The binder, a nanobody, covers a patch of strands and adjoining loops on the biotin carboxyl carrier protein subunit of acetyl-CoA carboxylase from Acidobacteriota. This surface mixes aliphatic side chains with acidic and other polar groups. All structures and binding outcomes described here come from computation, not measurement.

Target sequence: MAVVRAEMAGKVLEVCVAEGDAVGEDQDLVIIESMKMQIPVGSPEEGTVKKVFVAPDQFLNEGDPIVELA

Starting nanobody sequence: QVQLVESGGGLVQAGGSLKVSCAASGRTFSINRMAWFRQAPGKEREFVSGINRVGSTLYADSVKGRFTISRDNTKNTVSLQMDSLKPEDTAVYYCAAQVRRDPGITEPEAYDYWGQGTQVTVSS

Backbone model:
């Protein structure tokens, strides 16, 4: 069980996954806007999305939870 | 291959409402996201709203709170409900679909398929 966390501050532009989705390593979980760039946040490992902590337009700080993998 | 057909454009008074729809056909299962763009005379095509396969929505700041994007997966249709319309919303509205994954979700270059456009005219 792992929690994927934001590595930088930014605004959530798109949530790419839902609870129950199977994801692979490097699969996009969210797209954020940071420093005027649209940056995908990929999964560090394969797993199943147990929970999504974020929503579109939400501002994230470094360390904020994005998804929990089971 | 994906084909997109817009409908529902027209003439409306300022403050009024209009709903435009986009019907997708062909290899619709390969669509990663769909979006509405618009182009007013003499301006570049600009992002209006988008929706992806998991239902995540995005809106340009200029339309946030007034426009609502929705998707009917049973009919492969994406709609844009436009409320509180202003003359500056006058434009040709284009439906676009992305098959390739591309993080530039507000950029026209990220979209692979386009409809013919439907004219929306808002009179004062």
């Amino acid at each position: 069980m792992a929690v994927v966390r934001a590595e930088m501050a930014g605004k959530v532009l798109e949530v790419c996954v839902a609870e129950g989705d199977a994801v692979g390593e490097d699969q996009d979980l969210v797209i954020i806007e940071s420093m005027k760039m649209q940056i995908p946040v990929g999964s560090p490992e394969e797993g199943t999305v147990k929970k999504v902590f974020v929503a579109p337009d939400q501002f994230l700080n470094e360390g904020d939870p994005i998804v929990e993998l089971a | 291959q994906v084909q997109l057909v817009e409908s529902g454009g027209g003439l409306v008074q300022a403050g009024g409402s209009l709903k435009v729809s986009c019907a997708a056909s062909g290899r619709t299962f390969s669509i990663n996201r769909m979006a509405w763009f618009r182009q007013a005379p003499g301006k570049e095509r600009e992002f209006v709203s988008g929706i992806n396969r998991v239902g995540s929505t995005l809106y340009a700041d200029s339309v946030k709170g007034r426009f609502t994007i929705s998707r009917d997966n049973t009919k492969n249709t994406v709609s844009l409900q436009m409320d509180s319309l202003k003359p500056e919303d006058t434009a040709v509205y284009y439906c676009a679909a992305q098959v390739r994954r591309d993080p530039g979700i507000t950029e026209p270059e990220a979209y692979d398929y386009w409809g013919q456009g439907t004219q929306v005219t808002v009179s004062s």

Numbering is sequential along each chain and follows no antibody scheme. Initially, the binder's CDR1 and CDR2 meet the target from L13 to A18, CDR3 reaches target L13, D28, Q38 and P40, and framework K64 pairs with target D57. Each variant is built on and compared with the baseline, the best design up to that point.

## Variant 1: S56->D and R101->Y

Introducing S56->D and R101->Y gives a decline in predicted binding. In the baseline, CDR2 residue S56 hydrogen-bonds to the backbone of target V15, and CDR3 residue R101 forms a salt bridge with target D28. The variant has no reliable pose. Aspartate lacks serine's hydroxyl donor and tyrosine lacks arginine's charge, so either could be responsible.

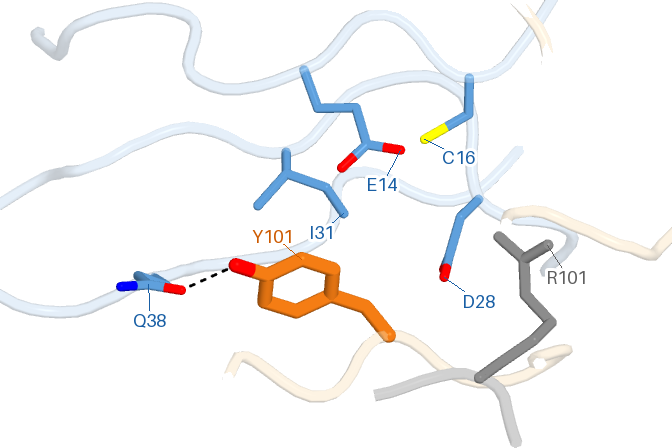
R101->Y near target E14, C16 and D28, with the old side chain in gray, the new one in orange and target residues in blue. Only one of the repeated predictions is pictured each time, with dashes for its possible hydrogen bonds; a bond that most other predictions lack is treated as absent in the text.

## Variant 2: N32->L

For N32->L, the computed call is weaker binding than the baseline. This CDR1 asparagine has no persistent contact with the target, yet leucine leaves the placement of the binder uncertain. The contacts do not explain the decline.

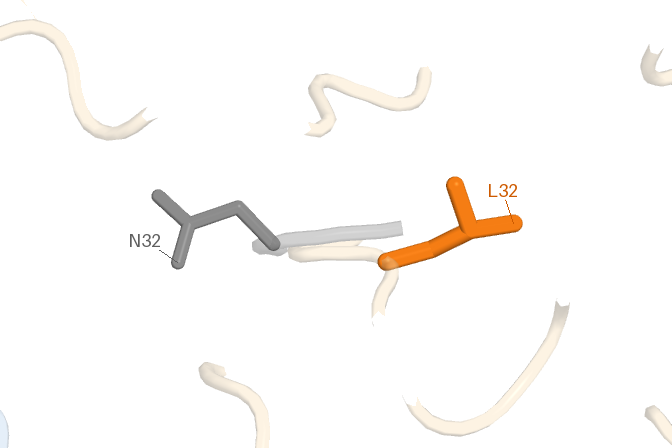
N32->L laid onto the baseline pose, with no target residue close enough to be drawn.

## Variant 3: S56->L

The S56->L variant underperforms the baseline in the prediction and does not dock convincingly. Binder S56 both rests against target V15 and hydrogen-bonds to its backbone. Leucine cannot make that bond, and its bulk may be hard to accommodate so close to the strand.

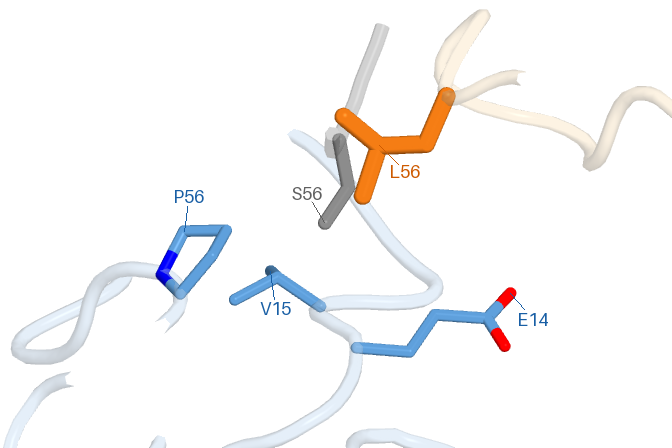
S56->L beside target E14, V15 and P56.

## Variant 4: R101->N and G104->K

Predicted affinity with R101->N and G104->K falls below the baseline, and no dependable pose emerges. Asparagine is too short and neutral to reproduce the salt bridge from binder R101 to target D28. Lysine adds bulk and charge where CDR3 glycine only grazes target Q38. Their effects cannot be separated.

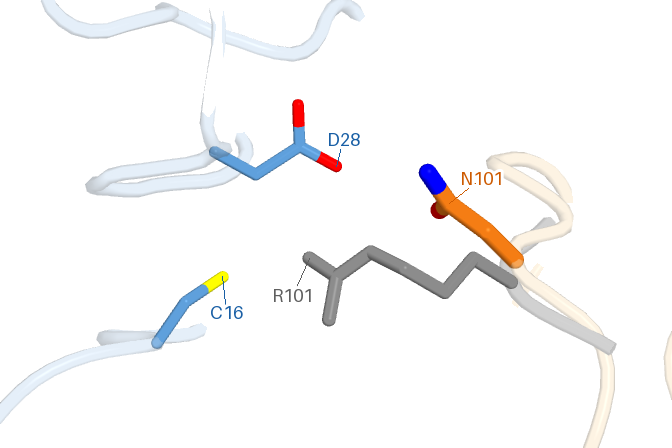
R101->N laid onto the baseline pose, near target C16 and D28.

## Variant 5: P103->A and T106->S

The binder with P103->A and T106->S should bind less avidly than the baseline. In CDR3, P103 lies against target P40 and T106 hydrogen-bonds to target Q38. The variant's pose is unresolved. Both substitutions trim nonpolar surface and may loosen the loop, although serine keeps a hydroxyl. Neither is tested alone.

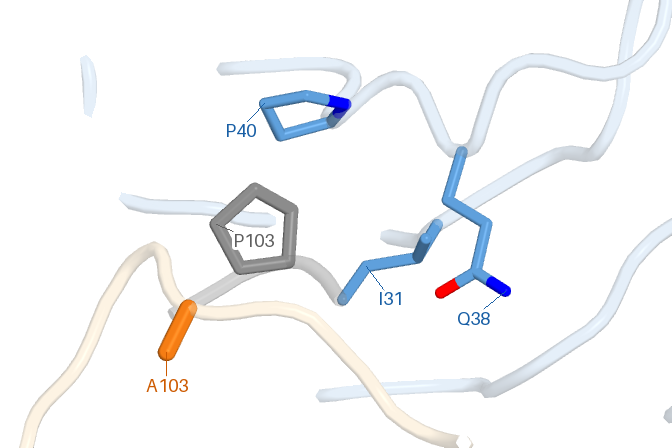
P103->A laid onto the baseline pose, near target I31, Q38 and P40.

## Variant 6: T57->Y

Introducing T57->Y lowers predicted binding. This CDR2 threonine only brushes target L13 and P56, and the tyrosine variant cannot be placed with confidence. A large ring might disturb neighboring binder residues, but such faint contacts offer no firm explanation.

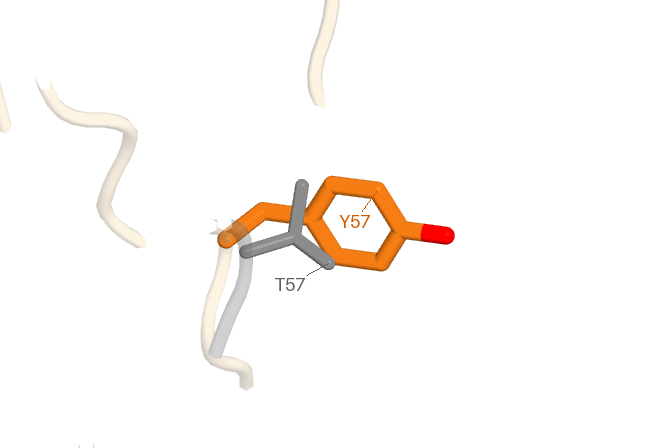
T57->Y, with no target residue near enough to appear.

## Variant 7: S56->M

With S56->M, modelled binding is weakened relative to the baseline, and the pose is again uncertain. Methionine is more flexible than leucine but likewise cannot replace the hydroxyl bond to the target's V15 backbone. Flexibility appears not to compensate.

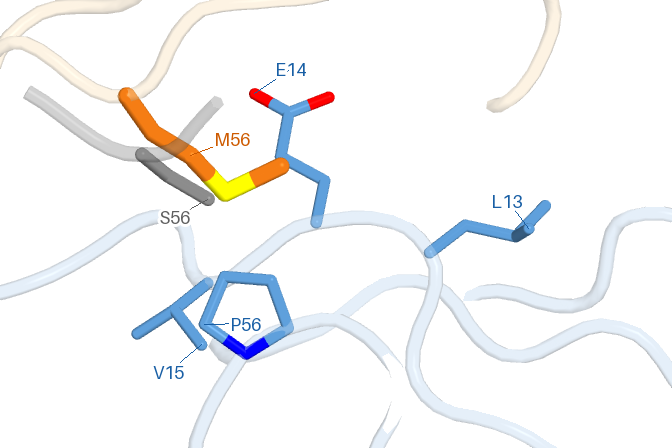
S56->M beside target L13, E14, V15 and P56.

## Variant 8: N32->R

The N32->R variant outperforms the baseline in the prediction and is carried forward. Like asparagine, arginine makes no lasting target contact here, but binder T106 gains a backbone hydrogen bond to target Q38. The benefit seems indirect. Added positive charge may suit this acidic target, whereas leucine offers none, though the contacts do not establish that mechanism.

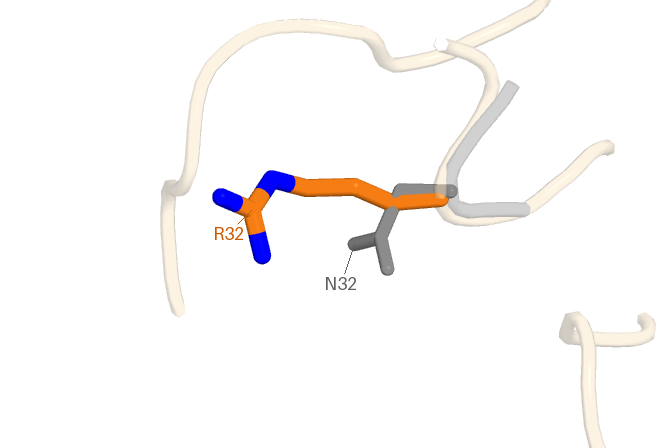
N32->R, with no target residue within drawing range.

## Variant 9: T106->N

Predicted affinity with T106->N drops far below the new baseline, which carries R32. Binder T106 lies against target Q38 and hydrogen-bonds to it through both side chain and backbone, whereas the variant has no credible pose. Asparagine is also polar, so threonine's branched shape and hydroxyl position probably matter.

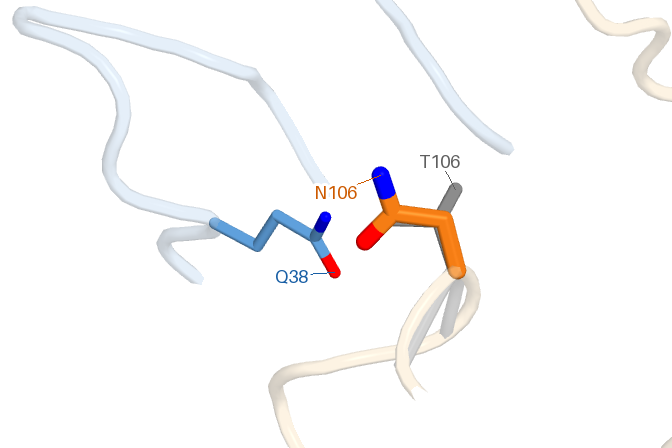
T106->N laid onto the baseline pose, beside target Q38.

## Variant 10: V54->M

The binder with V54->M should bind much less avidly than the baseline. CDR2 residue V54 nestles against the target loop formed by C16, V17 and A18. Methionine keeps the nonpolar character but yields no reliable pose, suggesting that this site favors a compact side chain.

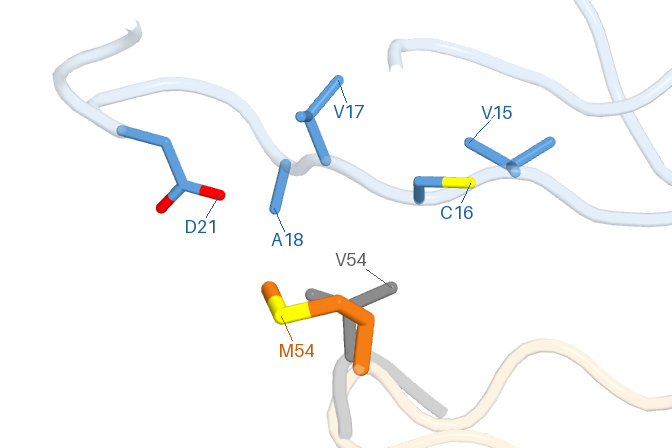
V54->M near target C16, V17, A18 and D21.

## Variant 11: S56->G

Introducing S56->G brings a large decline in predicted binding and leaves the docking unresolved. Glycine removes the side chain that touches and hydrogen-bonds to target V15, and may make CDR2 more mobile. Crowding therefore cannot explain every loss at this position, and the missing hydroxyl is a plausible common cause.

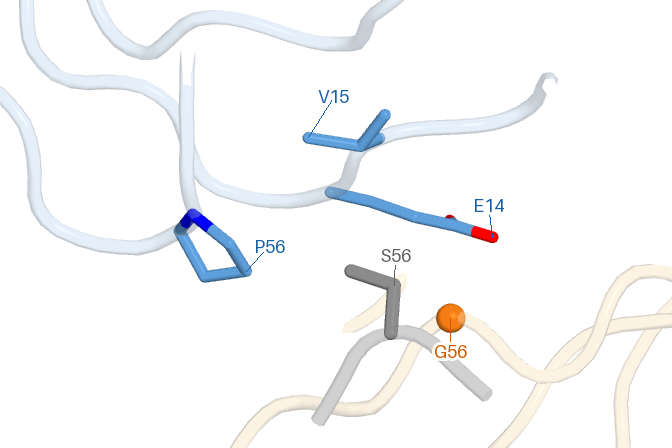
S56->G beside target E14, V15 and P56.

## Variant 12: R33->H

For R33->H, the computed call is much weaker binding than the baseline, with no trustworthy pose. CDR1 residue R33 forms a salt bridge with target E14. Histidine is shorter and mostly uncharged at neutral pH, so it probably supplies neither the reach nor the charge needed.

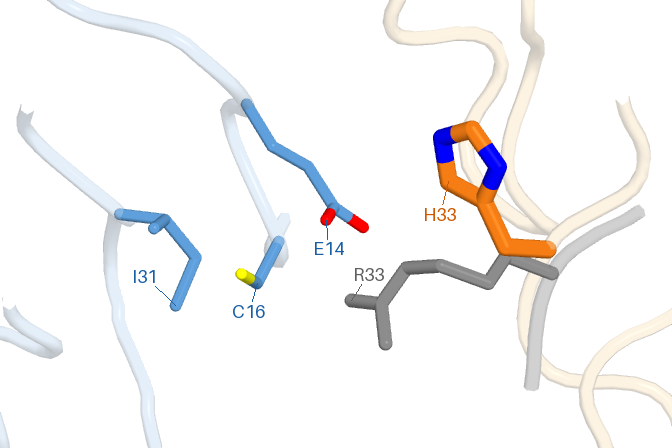
R33->H near target E14, C16 and I31.

## Variant 13: V54->Y

The V54->Y variant underperforms the baseline in the prediction, though less severely than V54->M. No well-defined arrangement replaces valine's fit against target C16, V17 and A18. Both larger residues may overfill the site, but the contacts do not explain why tyrosine costs less.

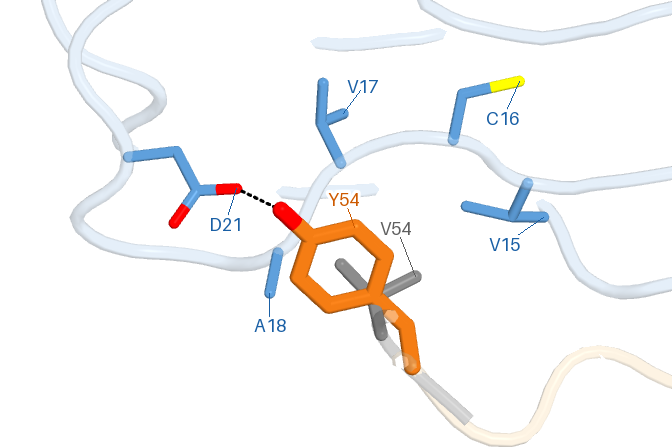
V54->Y near target V15, C16, V17, A18 and D21.

## Variant 14: L58->T and D102->N

Predicted affinity with L58->T and D102->N improves on the baseline, and both substitutions are kept. In CDR2, leucine makes nonpolar contact with target L13, whereas threonine hydrogen-bonds to that residue's backbone. CDR3 position 102 has no stable contact before or after, but loses a negative charge that the acidic target may repel. Either change could supply the gain, which comes despite binder I105 losing contact with target I31.

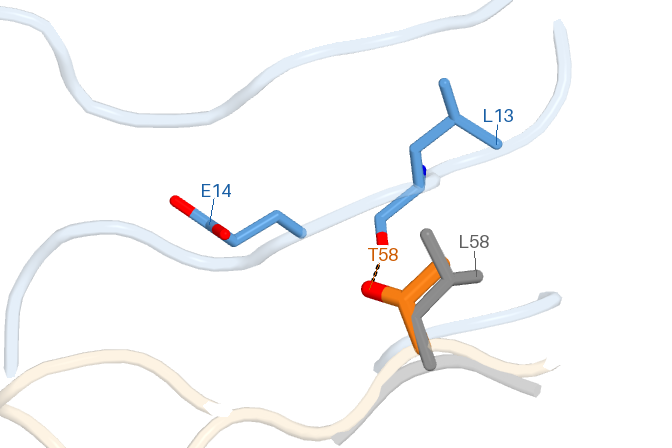
L58->T beside target L13 and E14.

## Variant 15: G104->N

The binder with G104->N should bind more avidly than the baseline, and this variant takes its place. Asparagine, like glycine, only skims target Q38, but neighboring binder I105 regains its contact with target I31. Replacing a flexible glycine may steady CDR3 in a shape that seats the isoleucine better.

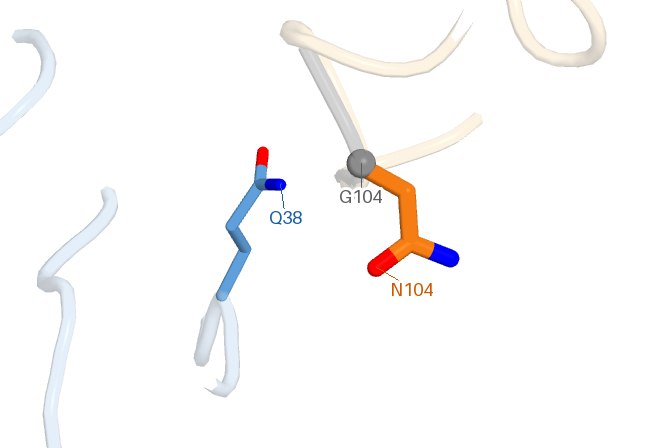
G104->N beside target Q38.

## Variant 16: N104->G and E107->D

Introducing N104->G and E107->D reduces predicted binding against the baseline, which now carries R32, T58, N102 and N104. Binder position 104 still grazes target Q38, while the shorter acid at 107 loses its faint contact with that residue. Binder I105 again separates from target I31. This mirrors variant 15 and implicates the returning glycine, although D107 may contribute.

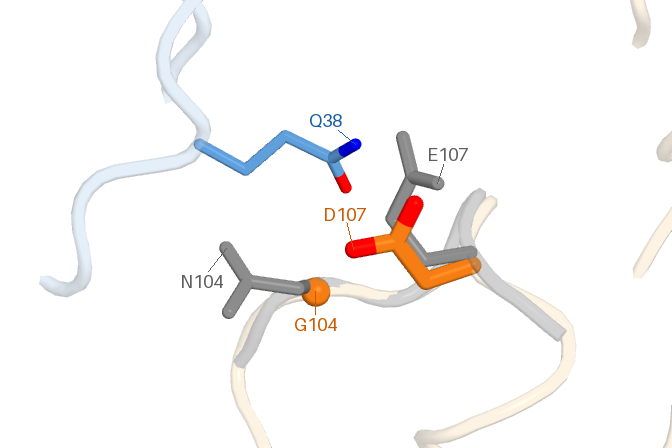
N104->G and E107->D near target Q38.

## Variant 17: I105->M

With I105->M, modelled binding is greatly weakened relative to the baseline. Binder I105 lies against target E14 and I31 and makes a backbone hydrogen bond to target Q38. Methionine retains only the E14 contact. Binder T106 also loses its backbone bond and close fit to Q38, and the salt bridge between binder D61 and target K11 disappears. The branched isoleucine appears to position more of the interface than it touches.

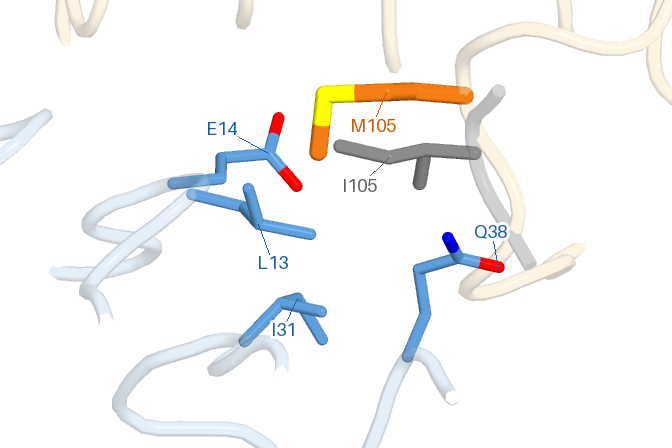
I105->M among target L13, E14, I31 and Q38.

## Variant 18: S56->D

The S56->D variant falls far short of the baseline in the prediction and has no convincing pose. Aspartate cannot donate serine's hydrogen bond to the target's V15 backbone, and it brings negative charge near target E14. It is thus unfavorable alone on this baseline, although that does not clear R101->Y in variant 1.

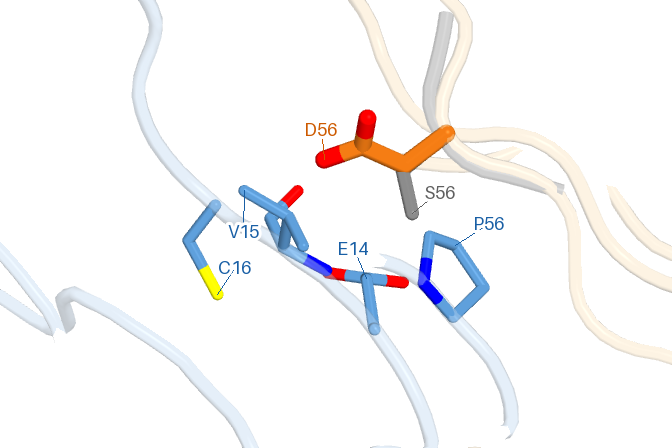
S56->D laid onto the baseline pose, near target E14, V15, C16 and P56.

## Variant 19: S56->T and E107->D

Predicted affinity with S56->T and E107->D declines sharply from the baseline, and the binder's placement becomes uncertain. Threonine keeps a hydroxyl, but its extra methyl may spoil the close approach to target V15. Binder E107 has only a marginal contact with target Q38, and variant 16 retains a pose with D107. Suspicion therefore falls on threonine, though it is not tested alone.

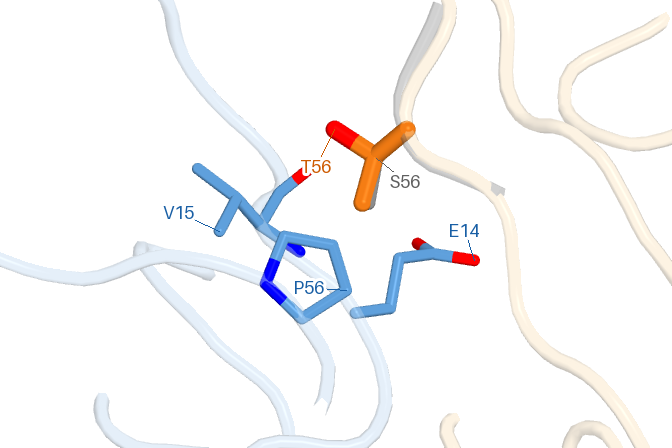
S56->T beside target E14, V15 and P56.

## What the target favors

The best design is variant 15, which combines N32->R, L58->T, D102->N and G104->N. It is predicted to bind far better than the starting nanobody, with moderate confidence in the modelled interface.

Final nanobody sequence: QVQLVESGGGLVQAGGSLKVSCAASGRTFSIRRMAWFRQAPGKEREFVSGINRVGSTTYADSVKGRFTISRDNTKNTVSLQMDSLKPEDTAVYYCAAQVRRNPNITEPEAYDYWGQGTQVTVSS

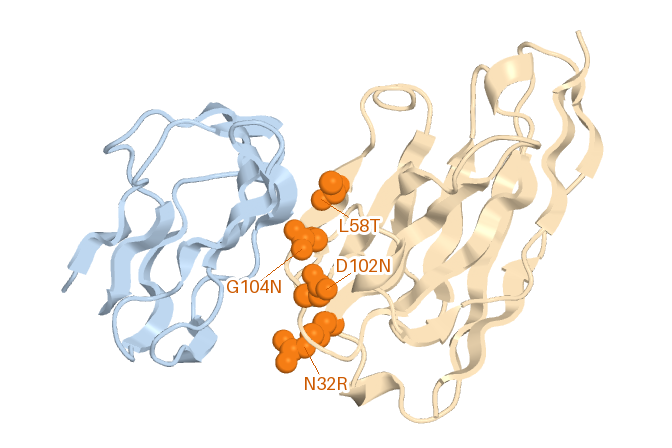
The final complex, with the target in pale blue, the binder in pale orange and side chains that differ from the start as orange spheres.

The predictions favor compact polar residues along the target's L13 to V15 strand. Binder N52 and S56 hydrogen-bond to the V15 backbone, and T58 to the L13 backbone. Serine at 56 is preferred to every replacement tested alone. Beside it, a small nonpolar valine at 54 suits the target's C16 to A18 loop.

In CDR3, the models favor branched side chains, with I105 against target E14 and I31 and T106 at target Q38. Binder P103 meets target P40, and asparagine at 104 appears to support the loop indirectly.

Complementary charges complete the predicted interface: binder R33 with target E14, R101 with target D28, D61 with target K11, and K64 with target D57. Only the R33 pairing is probed by a single substitution. Away from direct contact, arginine is favored at binder position 32.

The predictions argue against enlarging V54, removing the S56 hydroxyl or shortening R33. They also disfavor leucine at 32, tyrosine at 57, and the seemingly conservative I105->M and T106->N, which keep the general chemistry of a side chain but change its shape.